# Editing a minibinder against secondary thiamine-phosphate synthase enzyme

The target was secondary thiamine-phosphate synthase enzyme from Eubacteriales.

Target sequence: MSYFKEFRLHTEKEGAYNITSQISDAISESSIENGIVLIFCPHTTAGLIITENTDHAVTSDLLFGMKSAFPDHKEYKHSEGNSFAHIKSSVTGCQLTIIIDGGWHTLGPWQGIFFMEFDGPRERRYQVKIIEC

Starting binder sequence: NKEEAKEMKKMRKAMLPILRKMYRELIEQIQEEDSEETKKKLKAQLLIVWKMLRALQELAREMAAAQ

Here is the predicted structure of the unmutated complex.
């Protein structure tokens, strides 16, 4: 058995967008009791992470830290001038794999799933594939 | 016991959406809370609800494996 859903979201600027509820609802809709969730970000200037869900400061600090570590440089040659966003996307990654056990995800109590925007404002999408295994 | 397993599945199905809603509401309350003492109490409640959700997951998995 498998399940597929594509989600859309509007991003304003660099930011962390909590998608935990969307993933949780997709698991429930799938009716899959045991398996995996693949979450895929088909963009080169955005990414997916799991980090702390209980304190907005954690994602704010992460965005600040990444901005400090990967600033813009005049030596970058990409014609659109957003190499900092491509770099952050590449180091963050474009997919997550999550375990389904007993009809639910196995995230720890403090973990949330975030869509990371590095270049916004943009119209973005992410894909959820749930596979029974 | 087939009848008991059926009743447990029904009870689990009724409890999961309630506990998931409680979990989401606690996350939102913690995120909006300024008091560290109150956050600590809310996080303790969140952990209890999370453990209840995990117990229902394990029960569902054990019931499926017994078939």
């Amino acid at each position: 058995m498998s399940y597929f859903k594509e989600f859309r979201l509007h991003t304003e600027k660099e930011g962390a967008y909590n998608i935990t509820s969307q993933i949780s609802d997709a698991i429930s809709e799938s009716s899959i009791e045991n398996g995996i969730v693949l979450i895929f970000c088909p963009h080169t200037t955005a990414g997916l992470i799991i980090t702390e869900n209980t304190d907005h400061a954690v994602t704010s600090d992460l965005l600040f830290g990444m901005k400090s570590a990967f600033p813009d440089h005049k030596e970058y040659k990409h014609s659109e001038g957003n190499s900092f966003a491509h770099i952050k996307s590449s180091v963050t990654g474009c997919q997550l794999t999550i375990i389904i056990d007993g009809g639910w995800h196995t995230l720890g109590p403090w973990q949330g799933i975030f869509f990371m925007e590095f270049d916004g404002p943009r119209e973005r999408r992410y894909q959820v594939k749930i596979i029974e295994c | 016991n087939k009848e008991e397993a059926k009743e447990m599945k029904k009870m689990r199905k009724a409890m999961l959406p309630i506990l998931r809603k409680m979990y989401r509401e606690l996350i939102e309350q913690i995120q909006e809370e300024d008091s560290e003492e109150t956050k600590k109490k809310l996080k303790a409640q969140l952990l209890i609800v999370w453990k209840m959700l995990r117990a229902l997951q394990e029960l569902a998995r054990e019931m499926a494996a017994a078939q």

All structures and binding changes here came from a computer model's assessment of predicted interfaces, not from measurement.

## Mutant 1: K39R

K39R left computed binding about the same. Neither lysine nor arginine at this position in the binder's second helix touched the target consistently, so the swap had little to act on. The starting design was kept.

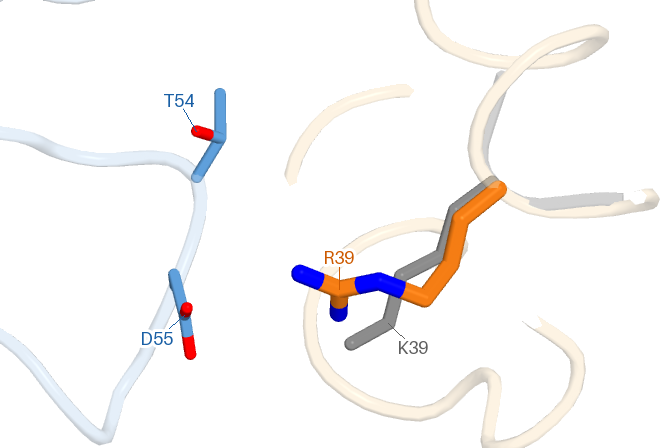
K39R beside target Thr54 and Asp55, with the old side chain in gray, the new one in orange and target residues in blue. These views use one predicted model apiece and draw its polar contacts as dashes; some don't hold up in repeat predictions, and the text doesn't count them.

## Mutant 2: R20I

R20I was predicted to strengthen binding. In the first helix, Arg20 had lain against target Trp104 and hydrogen-bonded to target Ser28 and the Gly103 backbone. Isoleucine kept only the tryptophan contact, while binder Leu16 and Tyr23 gained packing on target Gly103 and Pro109, respectively.

A compact hydrophobic group probably suited this patch well enough to offset the lost polar contacts, which included ones from binder Arg12 and Arg54. This mutant became the best design so far.

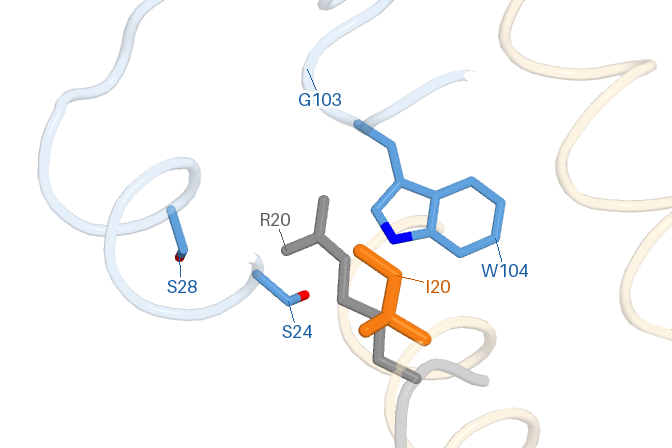
R20I with target Ser24, Ser28, Gly103 and Trp104.

## Mutant 3: I20Y

I20Y was disfavored by the calculation. Tyrosine still touched target Trp104 and added a hydrogen bond to target Ser24. However, binder Leu16 left target Gly103, and binder Arg24 lost its salt bridge to target Asp25. Like arginine, the ring may have been too large for its neighbors to settle around it. Ile20 stayed.

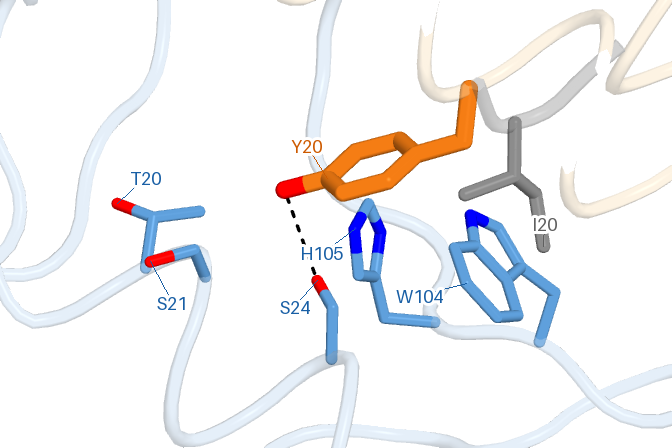
I20Y with target Thr20, Ser21, Ser24, Trp104 and His105.

## Mutant 4: K10R + I20R + L47Y

K10R + I20R + L47Y was inferior by the score. Binder position 10 made no stable contact either way, and Tyr47 extended the leucine's contact with target Pro109 to Trp110. Arg20 recovered its bond to the target Gly103 backbone, but binder Leu16 again lost its packing there. The return to arginine was a plausible cause, given mutant 2, although the other edits could have contributed. None was kept.

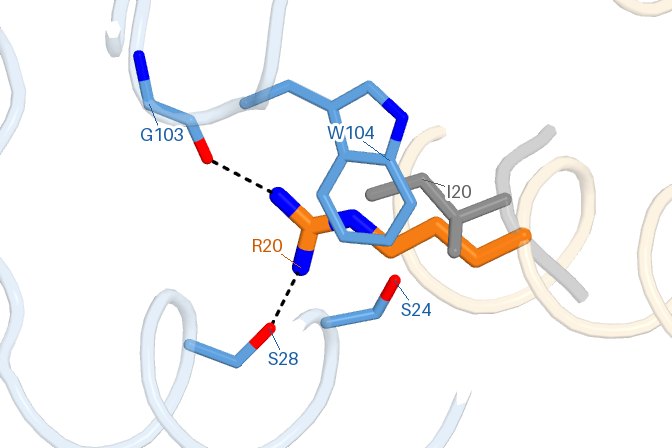
I20R with target Ser24, Ser28, Gly103 and Trp104.

## Mutant 5: Y23W + W50V + Q57Y

With Y23W + W50V + Q57Y, computed binding went down sharply, and the model could not place the binder reliably. Binder Tyr23, Trp50 and Gln57 had all rested on target Trp104, and each had hydrogen-bonded to the target's backbone in the stretch from Asp101 to Pro109. Changing them together probably disrupted the heart of the interface, but the blame could not be divided. The mutant was discarded.

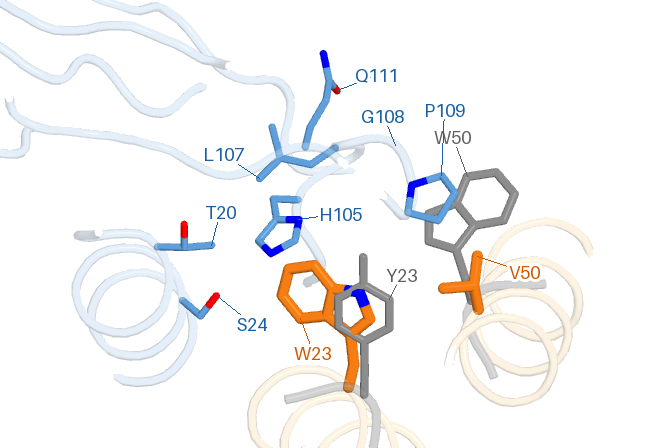
Y23W and W50V with target Thr20, Ser24, His105, Leu107, Gly108, Pro109 and Gln111.

## Mutant 6: R24E + I30T + Q31A

R24E + I30T + Q31A was favored by the calculation. On the binder's first helix, Glu24 traded the arginine's salt bridge with target Asp25 for a hydrogen bond to target Ser24. Thr30 touched target Thr54, as isoleucine had. Ala31 gave up the glutamine's bond to the target Asn53 backbone, but stayed against Thr54 and His56 and bonded to the latter through its own backbone.

Nearby, binder Ile27 reached target Asn53, and binder Glu32 bonded to target His56. Smaller side chains may have let the helix sit closer here, though no edit was tested alone. All three were carried forward.

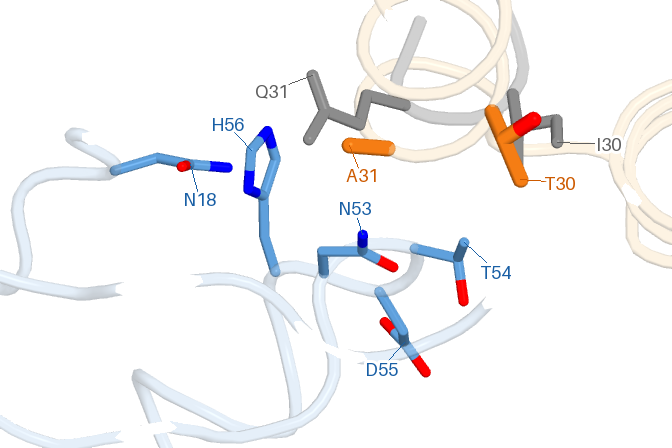
Q31A and I30T with target Asn18, Asn53, Thr54, Asp55 and His56.

## Mutant 7: R54Y

R54Y was predicted to weaken binding. In the best design so far, Arg54 on the second helix lay along target Trp104 and Thr106 and hydrogen-bonded to the backbone of His105, Thr106 and Leu107. Tyrosine held no lasting contact. Arginine's flexible reach and multiple donors seemed suited to this exposed backbone in a way a rigid ring was not, and Arg54 remained.

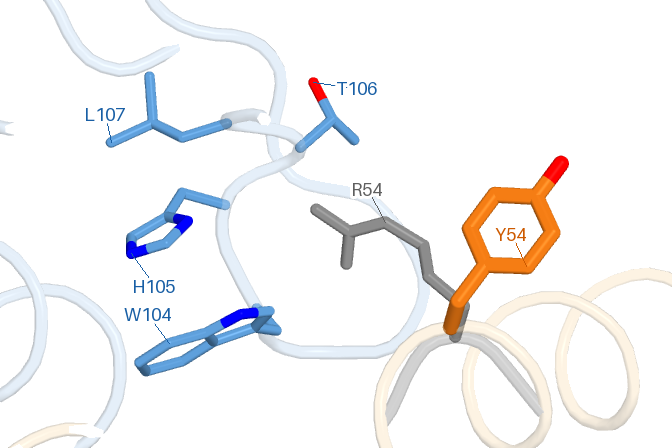
R54Y with target Trp104, His105, Thr106 and Leu107.

## Mutant 8: W50D

W50D was less likely to bind, by the model. Binder Trp50 had covered target Trp104, Gly108 and Pro109 and hydrogen-bonded to the Leu107 backbone. Aspartate reached only Pro109. A short, charged side chain presumably could replace neither the broad ring surface nor its NH donor, so the edit was dropped.

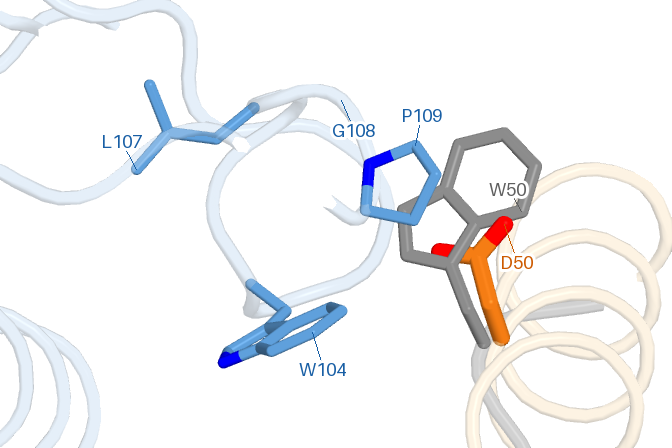
W50D with target Trp104, Leu107, Gly108 and Pro109.

## Mutant 9: Q57Y

Q57Y on its own was far inferior by the score. On the second helix, Gln57 had hydrogen-bonded to the backbone of target Asp101, Trp104 and His105. Tyrosine leaned on target Gly102, Gly103 and Trp104 but made none of those bonds. An amide can both donate and accept hydrogen bonds, which likely matched this loop closely. Gln57 stayed, and its loss alone could have explained much of the drop in mutant 5.

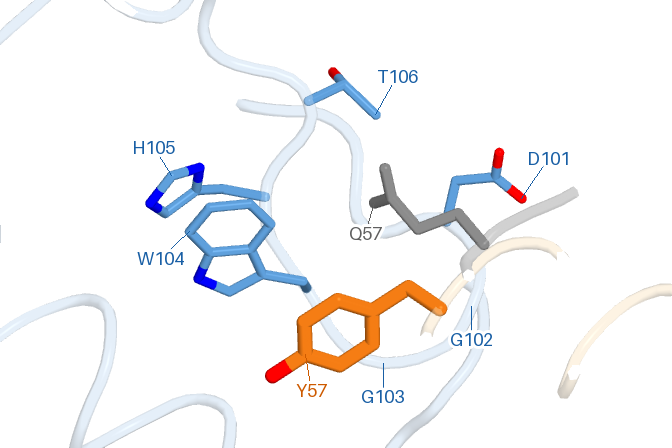
Q57Y with target Asp101, Gly102, Gly103, Trp104, His105 and Thr106.

## Mutant 10: L53K

Computed binding went down with L53K. Both residues touched target Trp104 from the second helix, but with lysine, binder Tyr23 lost that tryptophan and binder Leu16 lost target Gly103. A charge probably unsettled this hydrophobic cluster, and a salt bridge gained between binder Arg54 and target Asp101 did not compensate. Leu53 was retained.

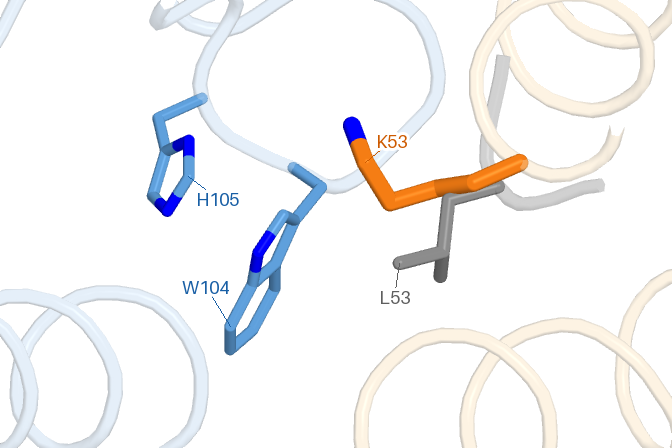
L53K with target Trp104 and His105.

## Mutant 11: K21D

K21D made no appreciable difference to predicted binding. Neither residue at this first-helix position engaged the target steadily, which may be why reversing the charge was tolerated. The best design so far was unchanged.

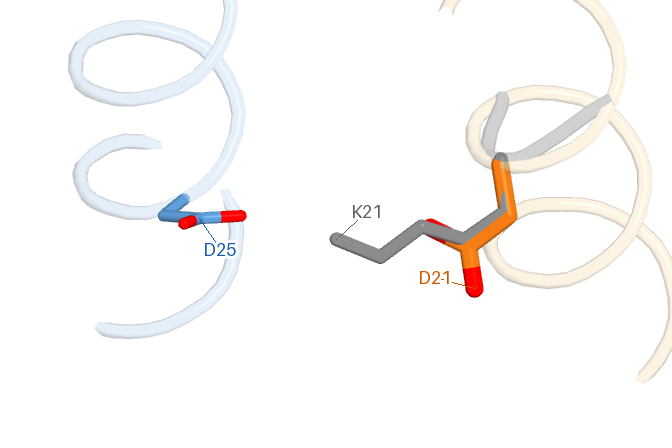
K21D with target Asp25.

## Mutant 12: T30K

The calculation disfavored T30K. Lysine kept the threonine's contact with target Thr54 and added hydrogen bonds to its side chain and backbone. Meanwhile, binder Lys39 lost its own bond to that backbone, and binder Lys43 and Glu32 lost their links to target Glu52 and His56, respectively. The new lysine may have displaced existing partners in a spot already rich in positive charge. Thr30 stayed.

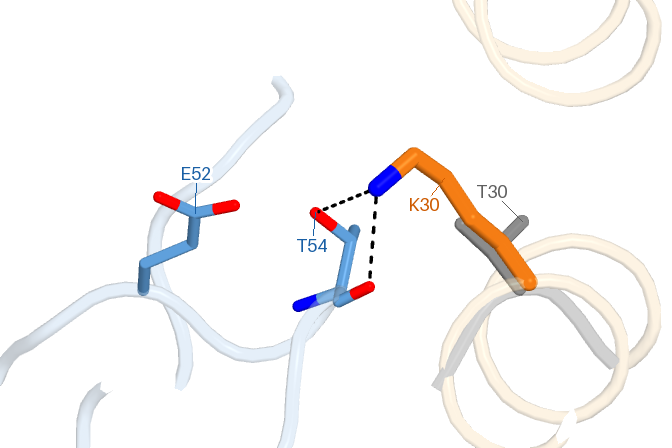
T30K with target Glu52 and Thr54.

## Mutant 13: R12D + Y23W + E32D

R12D + Y23W + E32D, all on the first helix, was predicted to weaken binding. Asp12 lost the arginine's salt bridge to target Glu33 and its bond to the Gly102 backbone. Trp23 touched target Thr20, Trp104 and His105 but gave up the tyrosine's packing and hydrogen bond at target Pro109. Asp32 preserved the bond to target His56. The first two edits looked the likelier causes, though neither was isolated, and the set was rejected.

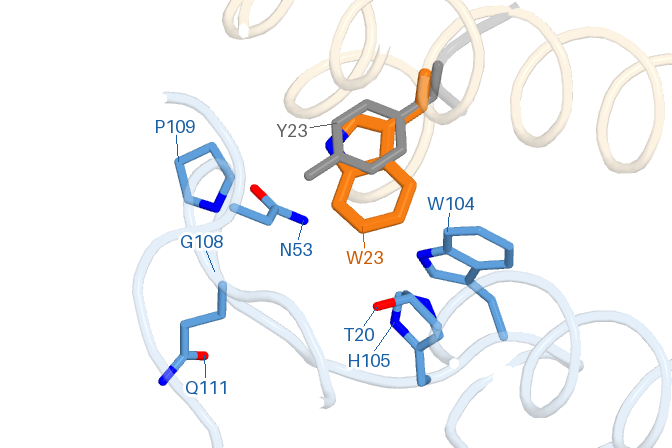
Y23W with target Thr20, Asn53, Trp104, His105, Gly108, Pro109 and Gln111.

## Mutant 14: Q57K

Q57K was much less likely to bind, by the model. Lysine touched target Asp101 and Gly102 but formed no salt bridge, and the glutamine's backbone hydrogen bonds vanished. Binder Arg54 also let go of target Thr106. As with tyrosine, the missing amide was the probable cause, and Gln57 was kept.

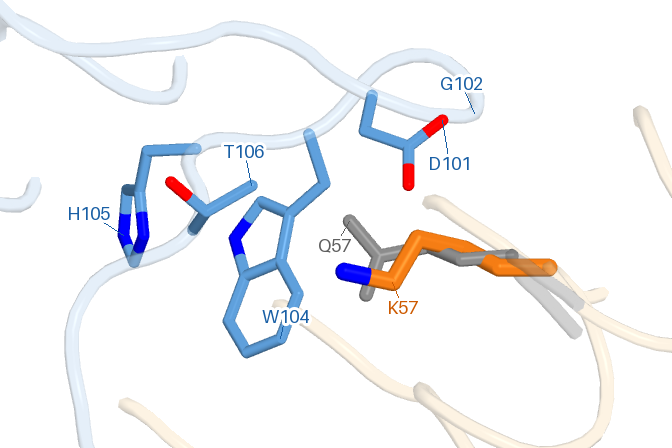
Q57K with target Asp101, Gly102, Trp104, His105 and Thr106.

## Mutant 15: E32M

E32M came out roughly level by the score. Binder Glu32 had hydrogen-bonded to target His56, whereas methionine only grazed it. The bond apparently contributed little, but the swap offered no gain and was not adopted.

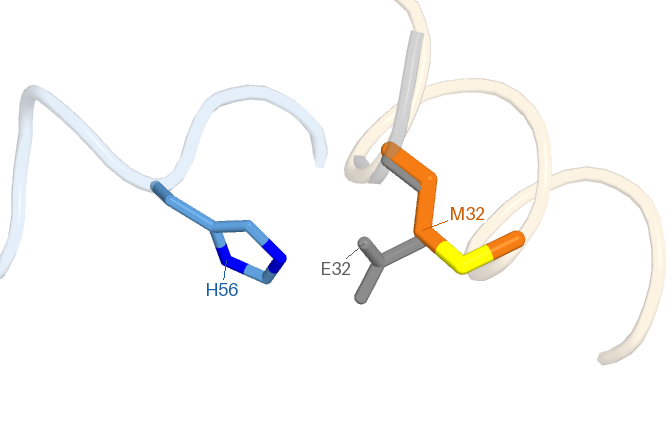
E32M with target His56.

## Mutant 16: E32A

With E32A, computed binding again held steady. Alanine also hardly reached target His56. Since both a long and a short nonpolar replacement were tolerated, this binder position appeared to matter little. Glu32 remained.

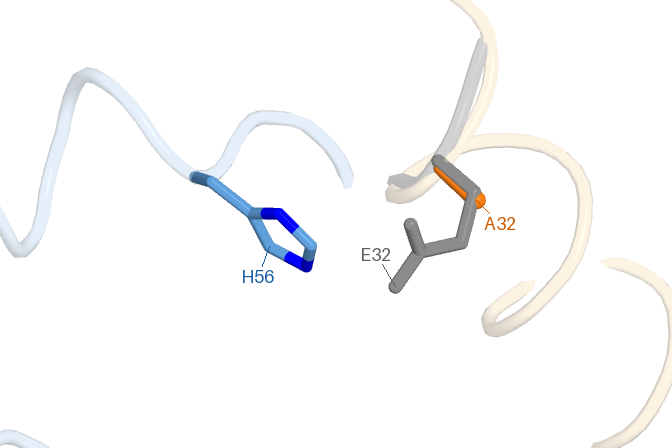
E32A with target His56.

## Mutant 17: L46A

L46A was superior by the score. Leu46, on the second helix, had rested against target Trp110, which alanine scarcely touched. Binder Ile27 now packed on that tryptophan, and binder Lys43 gained contact with target Thr54 while losing its salt bridge to target Glu52. Binder Glu32 also lost its bond to target His56. Removing bulk may have let the neighbors fit better, although the contacts did not establish this. The edit was kept.

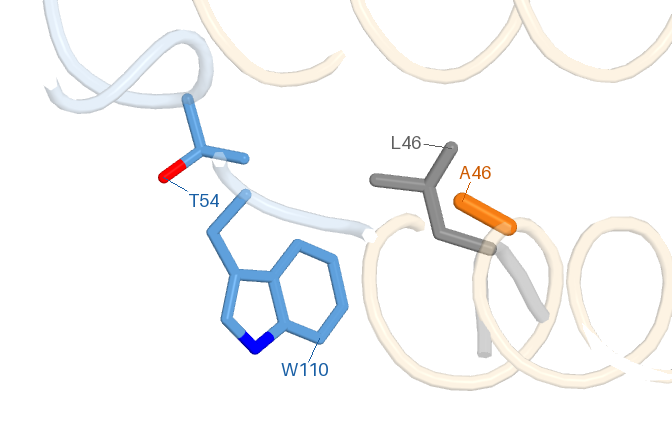
L46A with target Thr54 and Trp110.

## What this target wants from a binder

The best design overall carried R20I + R24E + I30T + Q31A + L46A. It was predicted to bind far better than the start, with a confidently modelled interface.

Final binder sequence: NKEEAKEMKKMRKAMLPILIKMYEELIEQTAEEDSEETKKKLKAQALIVWKMLRALQELAREMAAAQ

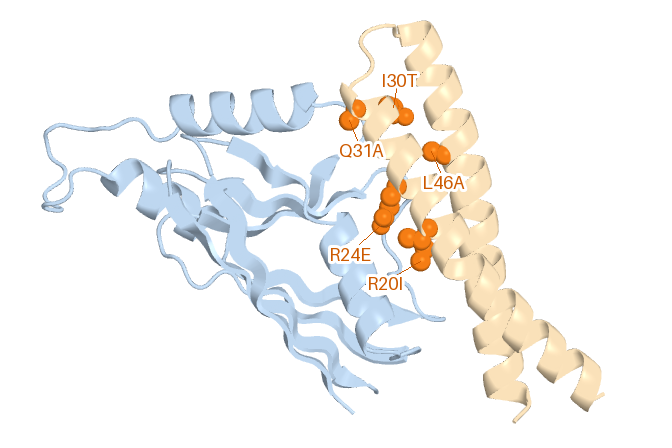
The whole final complex, with the target in pale blue, the binder in pale orange and side chains that differ from the start as orange spheres.

The predictions favored a binder that gripped the target stretch from Asp101 to Trp110 in two ways. One was hydrogen bonding to its backbone, above all through binder Gln57, supported by Arg54 and Trp50. The other was hydrophobic cover for target Trp104, from compact aliphatic residues at binder positions 20 and 53 and the large ring of Trp50. Binder Tyr23 at target Pro109 and Arg12 at target Glu33 also looked worth keeping, on less direct evidence.

Around target Thr54, His56 and Trp110, the model preferred small side chains: Ala46 on its own, and Thr30 and Ala31 as a set with Glu24. Binder positions 21, 32 and 39 tolerated the substitutions tried.

The calculations argued against replacing Gln57, introducing charge at binder positions 50 or 53, or using tyrosine at 54, lysine at 30 or a larger residue at 20. An added hydrogen bond or salt bridge did not improve predicted binding when it came at the expense of the neighbors' fit.